# Reshaping a minibinder against a colicin D immunity domain protein

The target is a colicin D immunity protein domain-containing protein from Bacillales.

Target sequence: MDVNKYKKLMVDFLEEKMSADEFQTQYFKVFKGSDDIMGKPLFEILNGVFESADCYWHECLPGQETPFEISEQQLRKEINEALIKLNNLLNSR

Starting minibinder: REVLRELKQGRREASRILEENRGKSKEELERIYEEAKAKLEALFEKYKDSPEARRVLEDYLAQFDLFFKNVIAEN

Predicted complex (target, then binder):
């Protein structure tokens, strides 16, 4: 299990080194390639990011979010929150 | 658009079913998993001609499988 792959994608997206569409594509690719047990705390974070990426829609404007479609602005907020949780988890060994 | 909405809803429902039964035995969870997976696959078969469905099929099945593996690991 290589948590660093997930962290790098999240950081690169937040630093605007990749687009929201690229982030969605790459995150699904990494998540689909995972075949190991993560443990509940880690899985809840990484599966939550899957849900966020799955809901991203490039035509969704801020303030028009639904349970199924979120804007890039909302995606950035959700990924930032997830990265904070991930860093806290990794630092609590 | 509407196809993706229905597929997302189906994936979330499959995961919710497993989560609701988290305290059951591994054997019961395996049956529940296979039943829920079959329903999700039937939903994709309903939309087999949709490019959107074909694009997300592997991703959604992989997410559900990984979700199941993490549920039974806590058993």
């Amino acid at each position: 299990m290589d948590v660093n792959k997930y962290k790098k994608l999240m950081v690169d997206f937040l630093e605007e080194k990749m687009s929201a569409d690229e982030f969605q594509t790459q995150y699904f690719k990494v998540f689909k390639g995972s075949d190991d047990i993560m443990g509940k705390p880690l899985f809840e974070i990484l599966n939550g990011v899957f849900e966020s990426a799955d809901c991203y829609w490039h035509e969704c404007l801020p303030g028009q979010e639904t349970p199924f479609e979120i804007s890039e602005q909302q995606l950035r907020k959700e990924i930032n929150e997830a990265l904070i949780k991930l860093n806290n988890l990794l630092n609590s060994r | 658009r509407e196809v993706l909405r229905e597929l997302k809803q189906g994936r979330r429902e499959a995961s919710r079913i497993l989560e609701e039964n988290r305290g059951k035995s591994k054997e019961e969870l395996e049956r529940i998993y296979e039943e829920a997976k079959a329903k999700l696959e039937a939903l994709f078969e309903k939309y087999k001609d949709s490019p959107e469905a074909r694009r997300v099929l592997e991703d959604y099945l992989a997410q559900f499988d990984l979700f199941f593996k993490n549920v039974i690991a806590e058993n």

All structures and binding effects described here come from computation, not from experiment.

## 1. Q63E and L66F

Both swaps lie in helix 3 of the parent, meaning the best design so far. Binder Gln63 rests against target Phe31 and Phe50 and hydrogen-bonds to Asn47, while binder Leu66 lies on target Phe31 and Phe43.

The pair is predicted to diminish binding. Glu63 keeps the glutamine's contacts, and Phe66 additionally reaches target Asp36 and Met38. A charge beside aromatic rings may be costly, or the new ring may fit poorly; this mutant cannot separate the two.

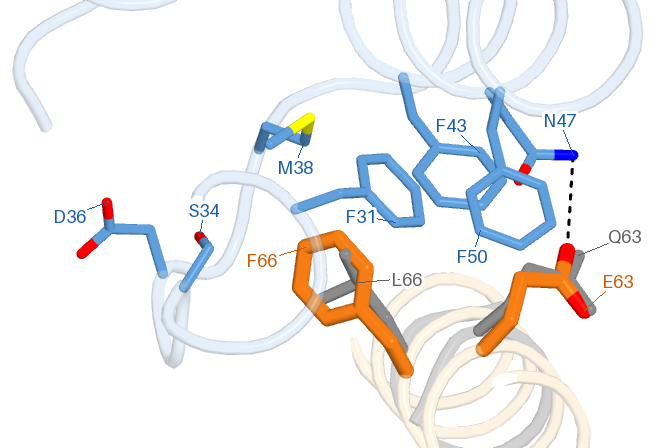
Q63E and L66F near target Phe31, Phe43, Asn47 and Phe50, with old side chains in gray, new ones in orange and target residues in blue. These views use one predicted model apiece and draw its polar contacts as dashes; the text goes by what most predictions agree on, which may be fewer bonds.

## 2. Q63V

A small, branched hydrophobe replaces binder Gln63, removing the amide that bonds to target Asn47.

Predicted binding is essentially unchanged, so the parent stays. Val63 still meets target Phe31 and Phe50 and adds Lys32, while neighboring contacts reshuffle. The bond to Asn47 appears dispensable, or its loss is offset.

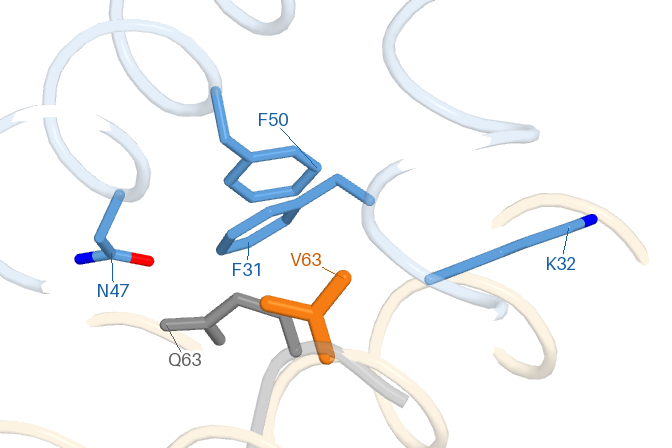
Q63V beside target Phe31, Lys32, Asn47 and Phe50.

## 3. R5K

Binder Arg5, in helix 1, leans on Phe68 in a target loop.

The swap makes no appreciable difference to predicted binding and is not kept. Lys5 touches the same ring, suggesting that either long, positive side chain serves.

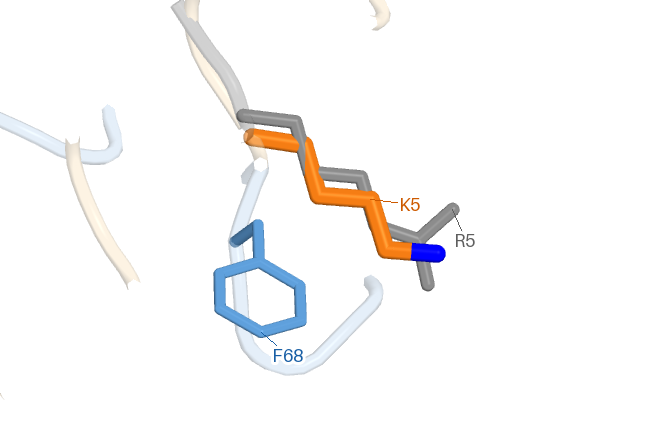
R5K next to target Phe68.

## 4. R1H

At the binder's N-terminus, Arg1 only grazes target Glu69.

Histidine is predicted to boost binding, and this mutant becomes the parent. His1 sits against target Trp57 and Glu69 and hydrogen-bonds to the latter. A compact ring probably settles here more readily than a long, flexible arginine.

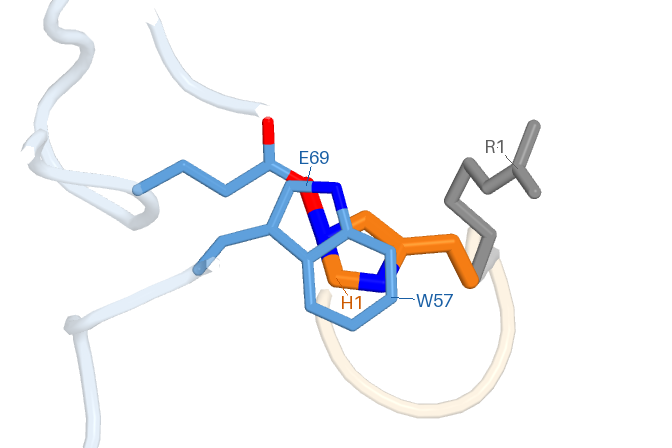
R1H with target Trp57 and Glu69.

## 5. K8E

This swap reverses the charge of binder Lys8, which lies along target Asp54 and Phe68 from helix 1.

It is predicted to diminish binding sharply and is dropped. Glu8 touches the same residues but brings a negative charge close to Asp54, so repulsion is the likely cause.

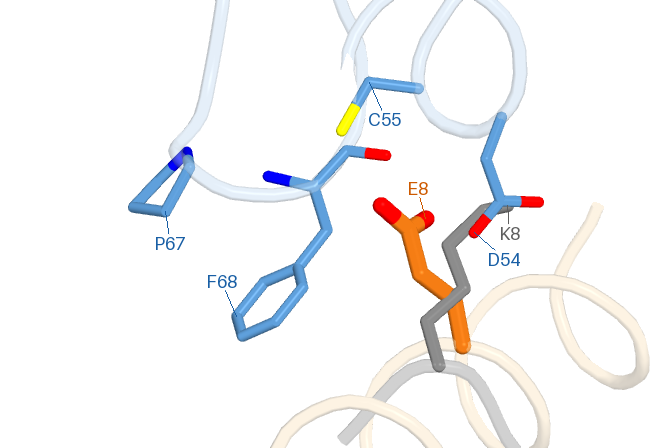
K8E near target Asp54 and Phe68.

## 6. D59S and Y60F

In helix 3, binder Asp59 touches target Phe28 and forms a salt bridge with Lys32. Its neighbor Tyr60 contacts target Phe50 and Asp54, hydrogen-bonding to the aspartate.

Together the swaps are predicted to diminish binding greatly, and the parent stands. The mutant cannot be placed reliably on the target, so its contacts are unknown. Losing the carboxylate, the tyrosine hydroxyl or both could be responsible.

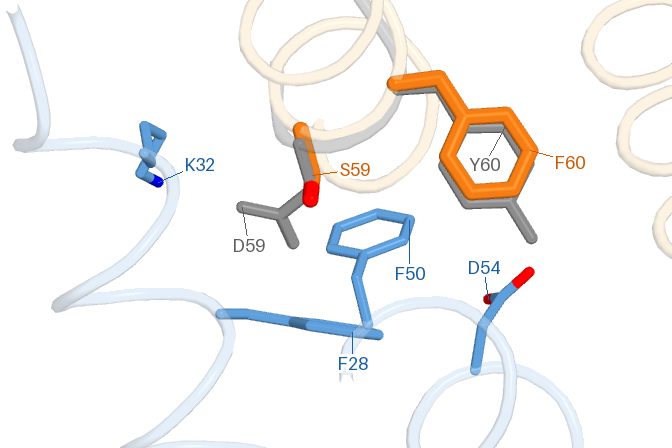
D59S and Y60F, laid onto the parent's pose, near target Phe28, Lys32, Phe50 and Asp54.

## 7. N70Q

Late in helix 3, binder Asn70 hydrogen-bonds to the backbone of target Met38 and touches Phe43. Glutamine is one methylene longer.

The swap is predicted to boost binding and joins His1 in the parent. Gln70 stays on Phe43 but gives up the hydrogen bond, and binder Leu66 also loses touch with Phe43. These contacts do not explain the gain, though glutamine's greater preference for helices may contribute.

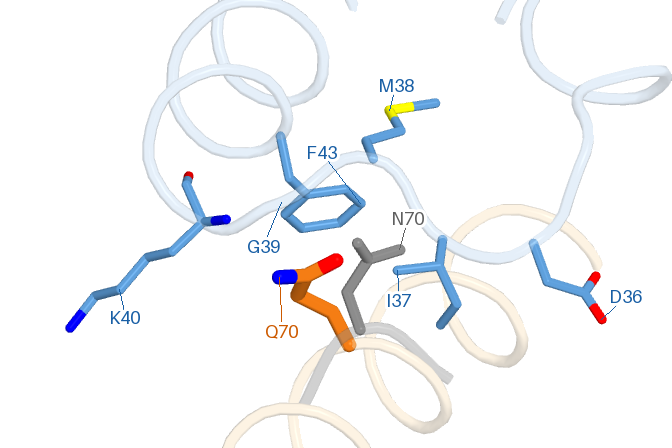
N70Q beside target Met38 and Phe43.

## 8. D59E

This swap lengthens binder Asp59, the partner of target Phe28 and Lys32, while keeping its charge.

Predicted binding holds steady, and Asp59 remains. Glu59 preserves both the ring contact and the salt bridge, so the site seems to accept either length of acid.

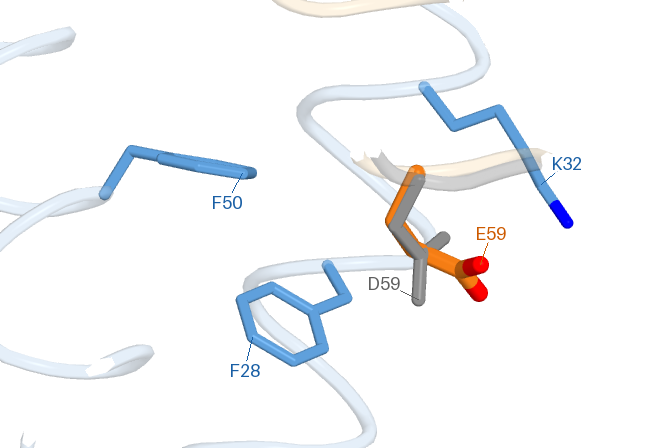
D59E with target Phe28 and Lys32.

## 9. Q70Y

Binder Gln70, resting on target Phe43, gives way to a large aromatic residue.

Tyrosine is predicted to diminish binding and is set aside. It retains Phe43, reaches target Lys40 and hydrogen-bonds to Glu44. The added contacts leave the loss unexplained, although a bulky ring may be awkward to accommodate here.

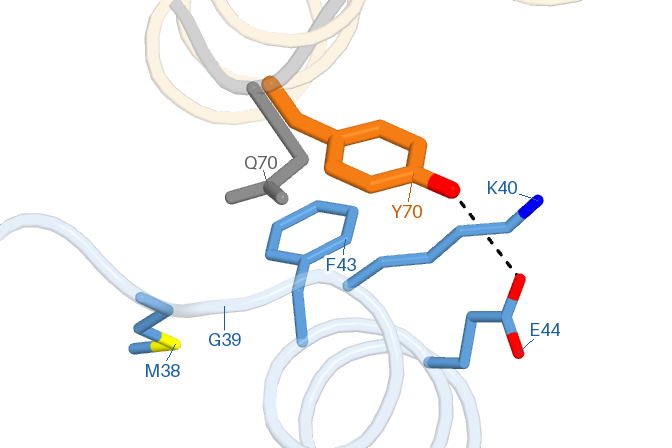
Q70Y among target Lys40, Phe43 and Glu44.

## 10. R11V and L66I

From helix 1, binder Arg11 lies across target Phe50 and forms salt bridges with Glu51 and Asp54. Binder Leu66 now touches only target Phe31.

This mutant is predicted to diminish binding severely, leaving the parent in place. Val11 makes no lasting contact, while Ile66 meets target Phe31, Lys32 and Phe43. Binder Lys8 takes over the bridges to Glu51 and Asp54, but several helix 3 contacts disappear. Losing the arginine is a plausible cause, though neither swap is tested alone.

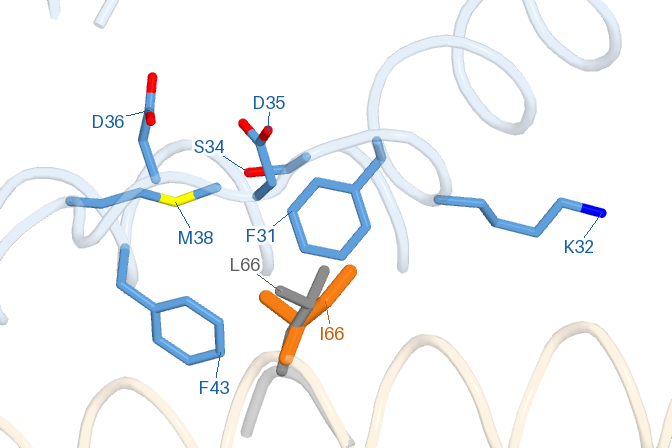
L66I near target Phe31, Lys32 and Phe43.

## 11. H1S and L66H

Binder His1 contacts target Trp57 and hydrogen-bonds to Glu69. Binder Leu66 offers only a nonpolar contact with target Phe31.

The combination is predicted to boost binding, so both swaps enter the parent alongside Gln70. Ser1 lets go of Trp57 but makes a backbone hydrogen bond with Glu69. His66 nestles against target Phe31 and Ser34 and hydrogen-bonds to their backbones. A polar ring may suit this spot, where a target helix gives way to a loop, but the credit cannot be divided between the swaps.

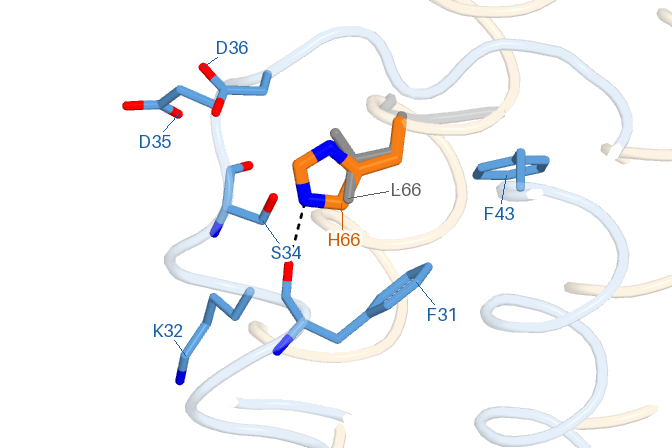
L66H beside target Phe31 and Ser34.

## 12. Q9E and R11L

Both swaps fall in helix 1. Binder Gln9 touches target Phe68, and binder Arg11 spans target Phe50, Glu51 and Asp54.

The pair is predicted to diminish binding drastically and is discarded. No dependable binding arrangement emerges. Removing a positive charge and adding a negative one probably suits this acidic surface poorly, though each swap's share is unknown.

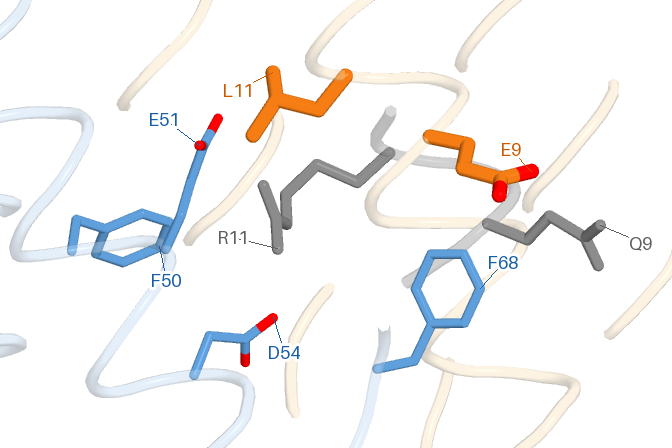
Q9E and R11L near target Phe50, Glu51, Asp54 and Phe68.

## 13. K8I and E58R

Binder Lys8 touches target Asp54 and Phe68, while binder Glu58, in helix 3, pairs with target Lys32.

These swaps are predicted to diminish binding markedly, and neither is kept. Ile8 retains only Phe68, and Arg58 finds no stable partner. Binder Arg12 also loses target Glu51 and Phe68, despite new polar contacts late in helix 3. Each swap removes a charge complementary to the target, so either could contribute.

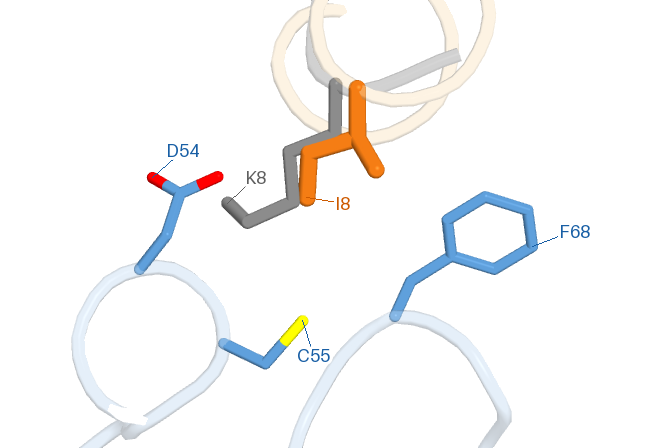
K8I near target Asp54 and Phe68.

## 14. R5K

The lysine swap returns, now in a parent carrying Ser1, His66 and Gln70. Binder Arg5 still leans on target Phe68.

Again predicted binding hardly moves, and Arg5 stays. Lys5 keeps the ring contact. Elsewhere, binder Lys8 reaches target Cys55, and binder Arg22 and Gln70 reach target Lys40, with no evident benefit.

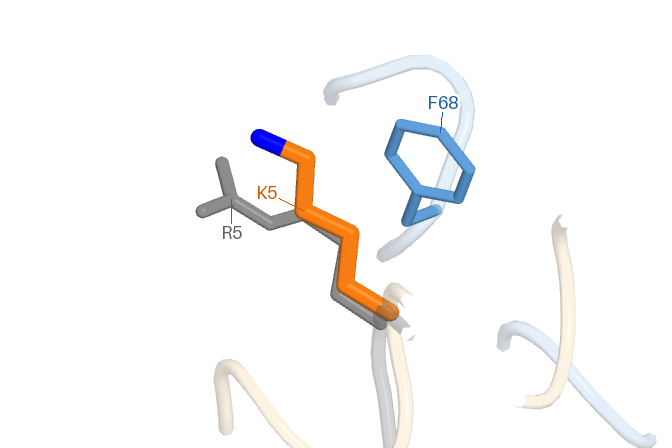
R5K against target Phe68.

## 15. Q63M and Q70M

Methionine replaces binder Gln63, which contacts target Phe31, Asn47 and Phe50, and binder Gln70, which contacts target Phe43.

The double swap is predicted to diminish binding substantially, so both glutamines remain. Met63 trades Asn47 for target Lys32, and Met70 adds target Met38. Binder His66 loses its bond to the Phe31 backbone, and binder Lys8 leaves target Phe68. Since Q63V was tolerated, losing the Asn47 bond seems an insufficient explanation; the disturbance to other contacts may matter more.

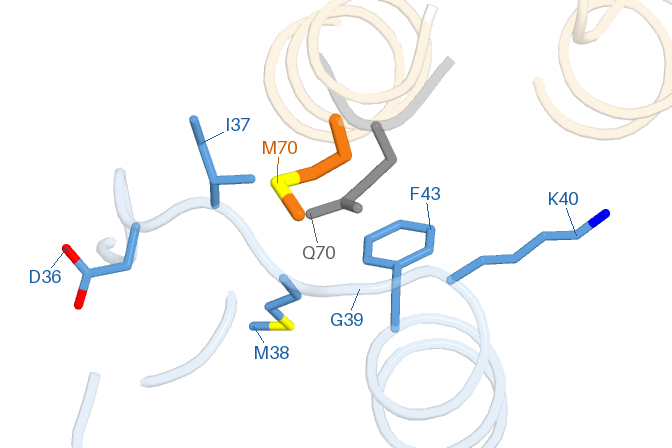
Q70M near target Met38 and Phe43.

## 16. R12T

Binder Arg12, in helix 1, forms a salt bridge with target Glu51, hydrogen-bonds to the Pro67 backbone and lies against Phe68.

Threonine is predicted to diminish binding steeply and is not adopted. Thr12 has no consistent contact with the target. Binder Lys8 slips from target Asp54, and binder Arg11 from Phe50 and Glu51, while helix 3 gains contacts. Arginine's reach and charge probably hold this stretch of helix 1 in place.

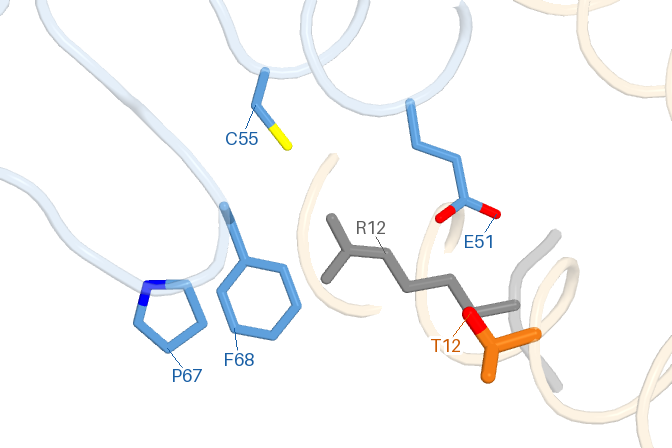
R12T with target Glu51, Pro67 and Phe68.

## 17. R11A

This time binder Arg11 changes alone, trimming away the side chain that meets target Phe50, Glu51 and Asp54.

Alanine is predicted to diminish binding heavily, and the parent is retained. The mutant's position on the target becomes uncertain. This isolates Arg11 and agrees with the valine and leucine mutants: a nonpolar residue apparently cannot replace its salt bridges.

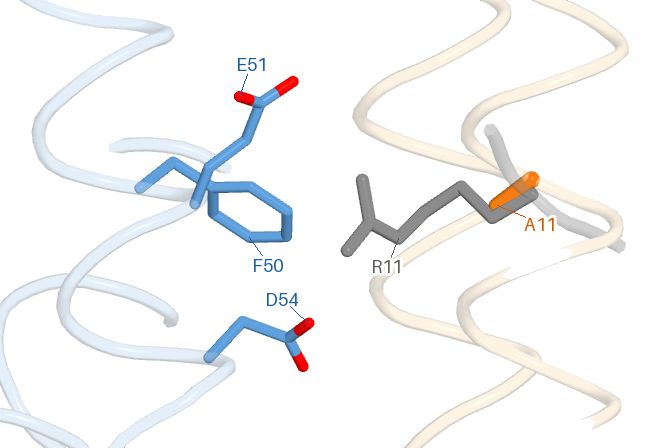
R11A facing target Phe50, Glu51 and Asp54.

## 18. H66F

Binder His66 touches target Phe31 and Ser34 and hydrogen-bonds to their backbones. Phenylalanine offers a ring without nitrogen atoms.

The swap is predicted to diminish binding strongly, so His66 stays. Phe66 spreads onto target Asp35, Met38 and Phe43 as well, but cannot make the hydrogen bonds, and binder Glu74 loses target Lys40. New polar contacts elsewhere fail to compensate. Histidine's bonding ability therefore seems more valuable than extra nonpolar surface.

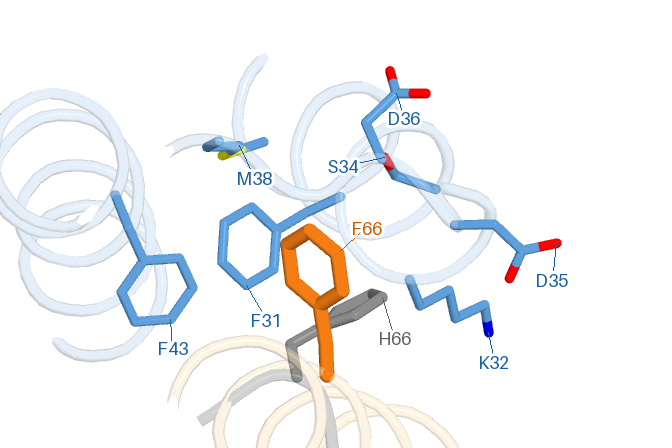
H66F among target Phe31, Ser34, Asp35, Met38 and Phe43.

## The best design and what the target favors

Mutant 11 is the best overall, differing from the start by R1S, L66H and N70Q. It is predicted to bind far better than the starting design, with a confidently modelled interface.

Final sequence: SEVLRELKQGRREASRILEENRGKSKEELERIYEEAKAKLEALFEKYKDSPEARRVLEDYLAQFDHFFKQVIAEN

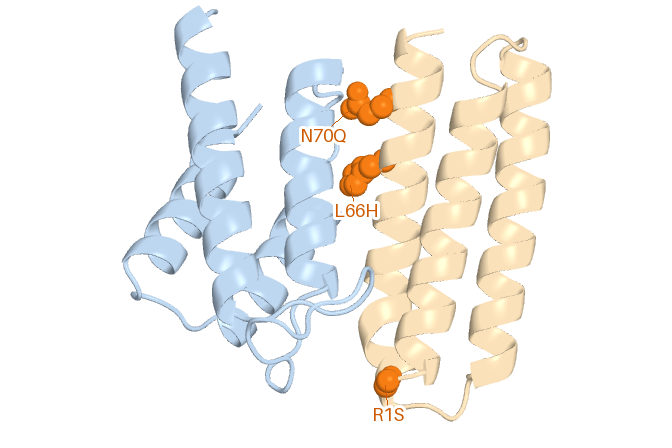
The whole final complex, with the target in pale blue, the binder in pale orange and the side chains that differ from the start as orange spheres.

On binder helix 1, the predictions favor long, positive side chains facing target Glu51, Asp54 and Phe68. Arg11 and Arg12 each have support from a single swap, and lysine is much preferred to glutamate at position 8. Position 5 accepts arginine or lysine. At position 1, histidine improves on arginine, while serine was tested only together with His66.

On binder helix 3, the predictions favor retaining acids at positions 58 and 59 opposite target Lys32, and Tyr60 beside target Asp54, although losses there come only from paired swaps. Position 59 takes either acid, and position 63 takes glutamine or valine against target Phe31 and Phe50. Position 66 favors histidine, which can bond to the target backbone, and position 70 favors glutamine against target Phe43.

The swaps to avoid are those that shorten or neutralize Arg11 or Arg12, put an acid at position 8, or introduce phenylalanine at 66 or tyrosine at 70. On this target, touching more residues does not by itself improve predicted binding.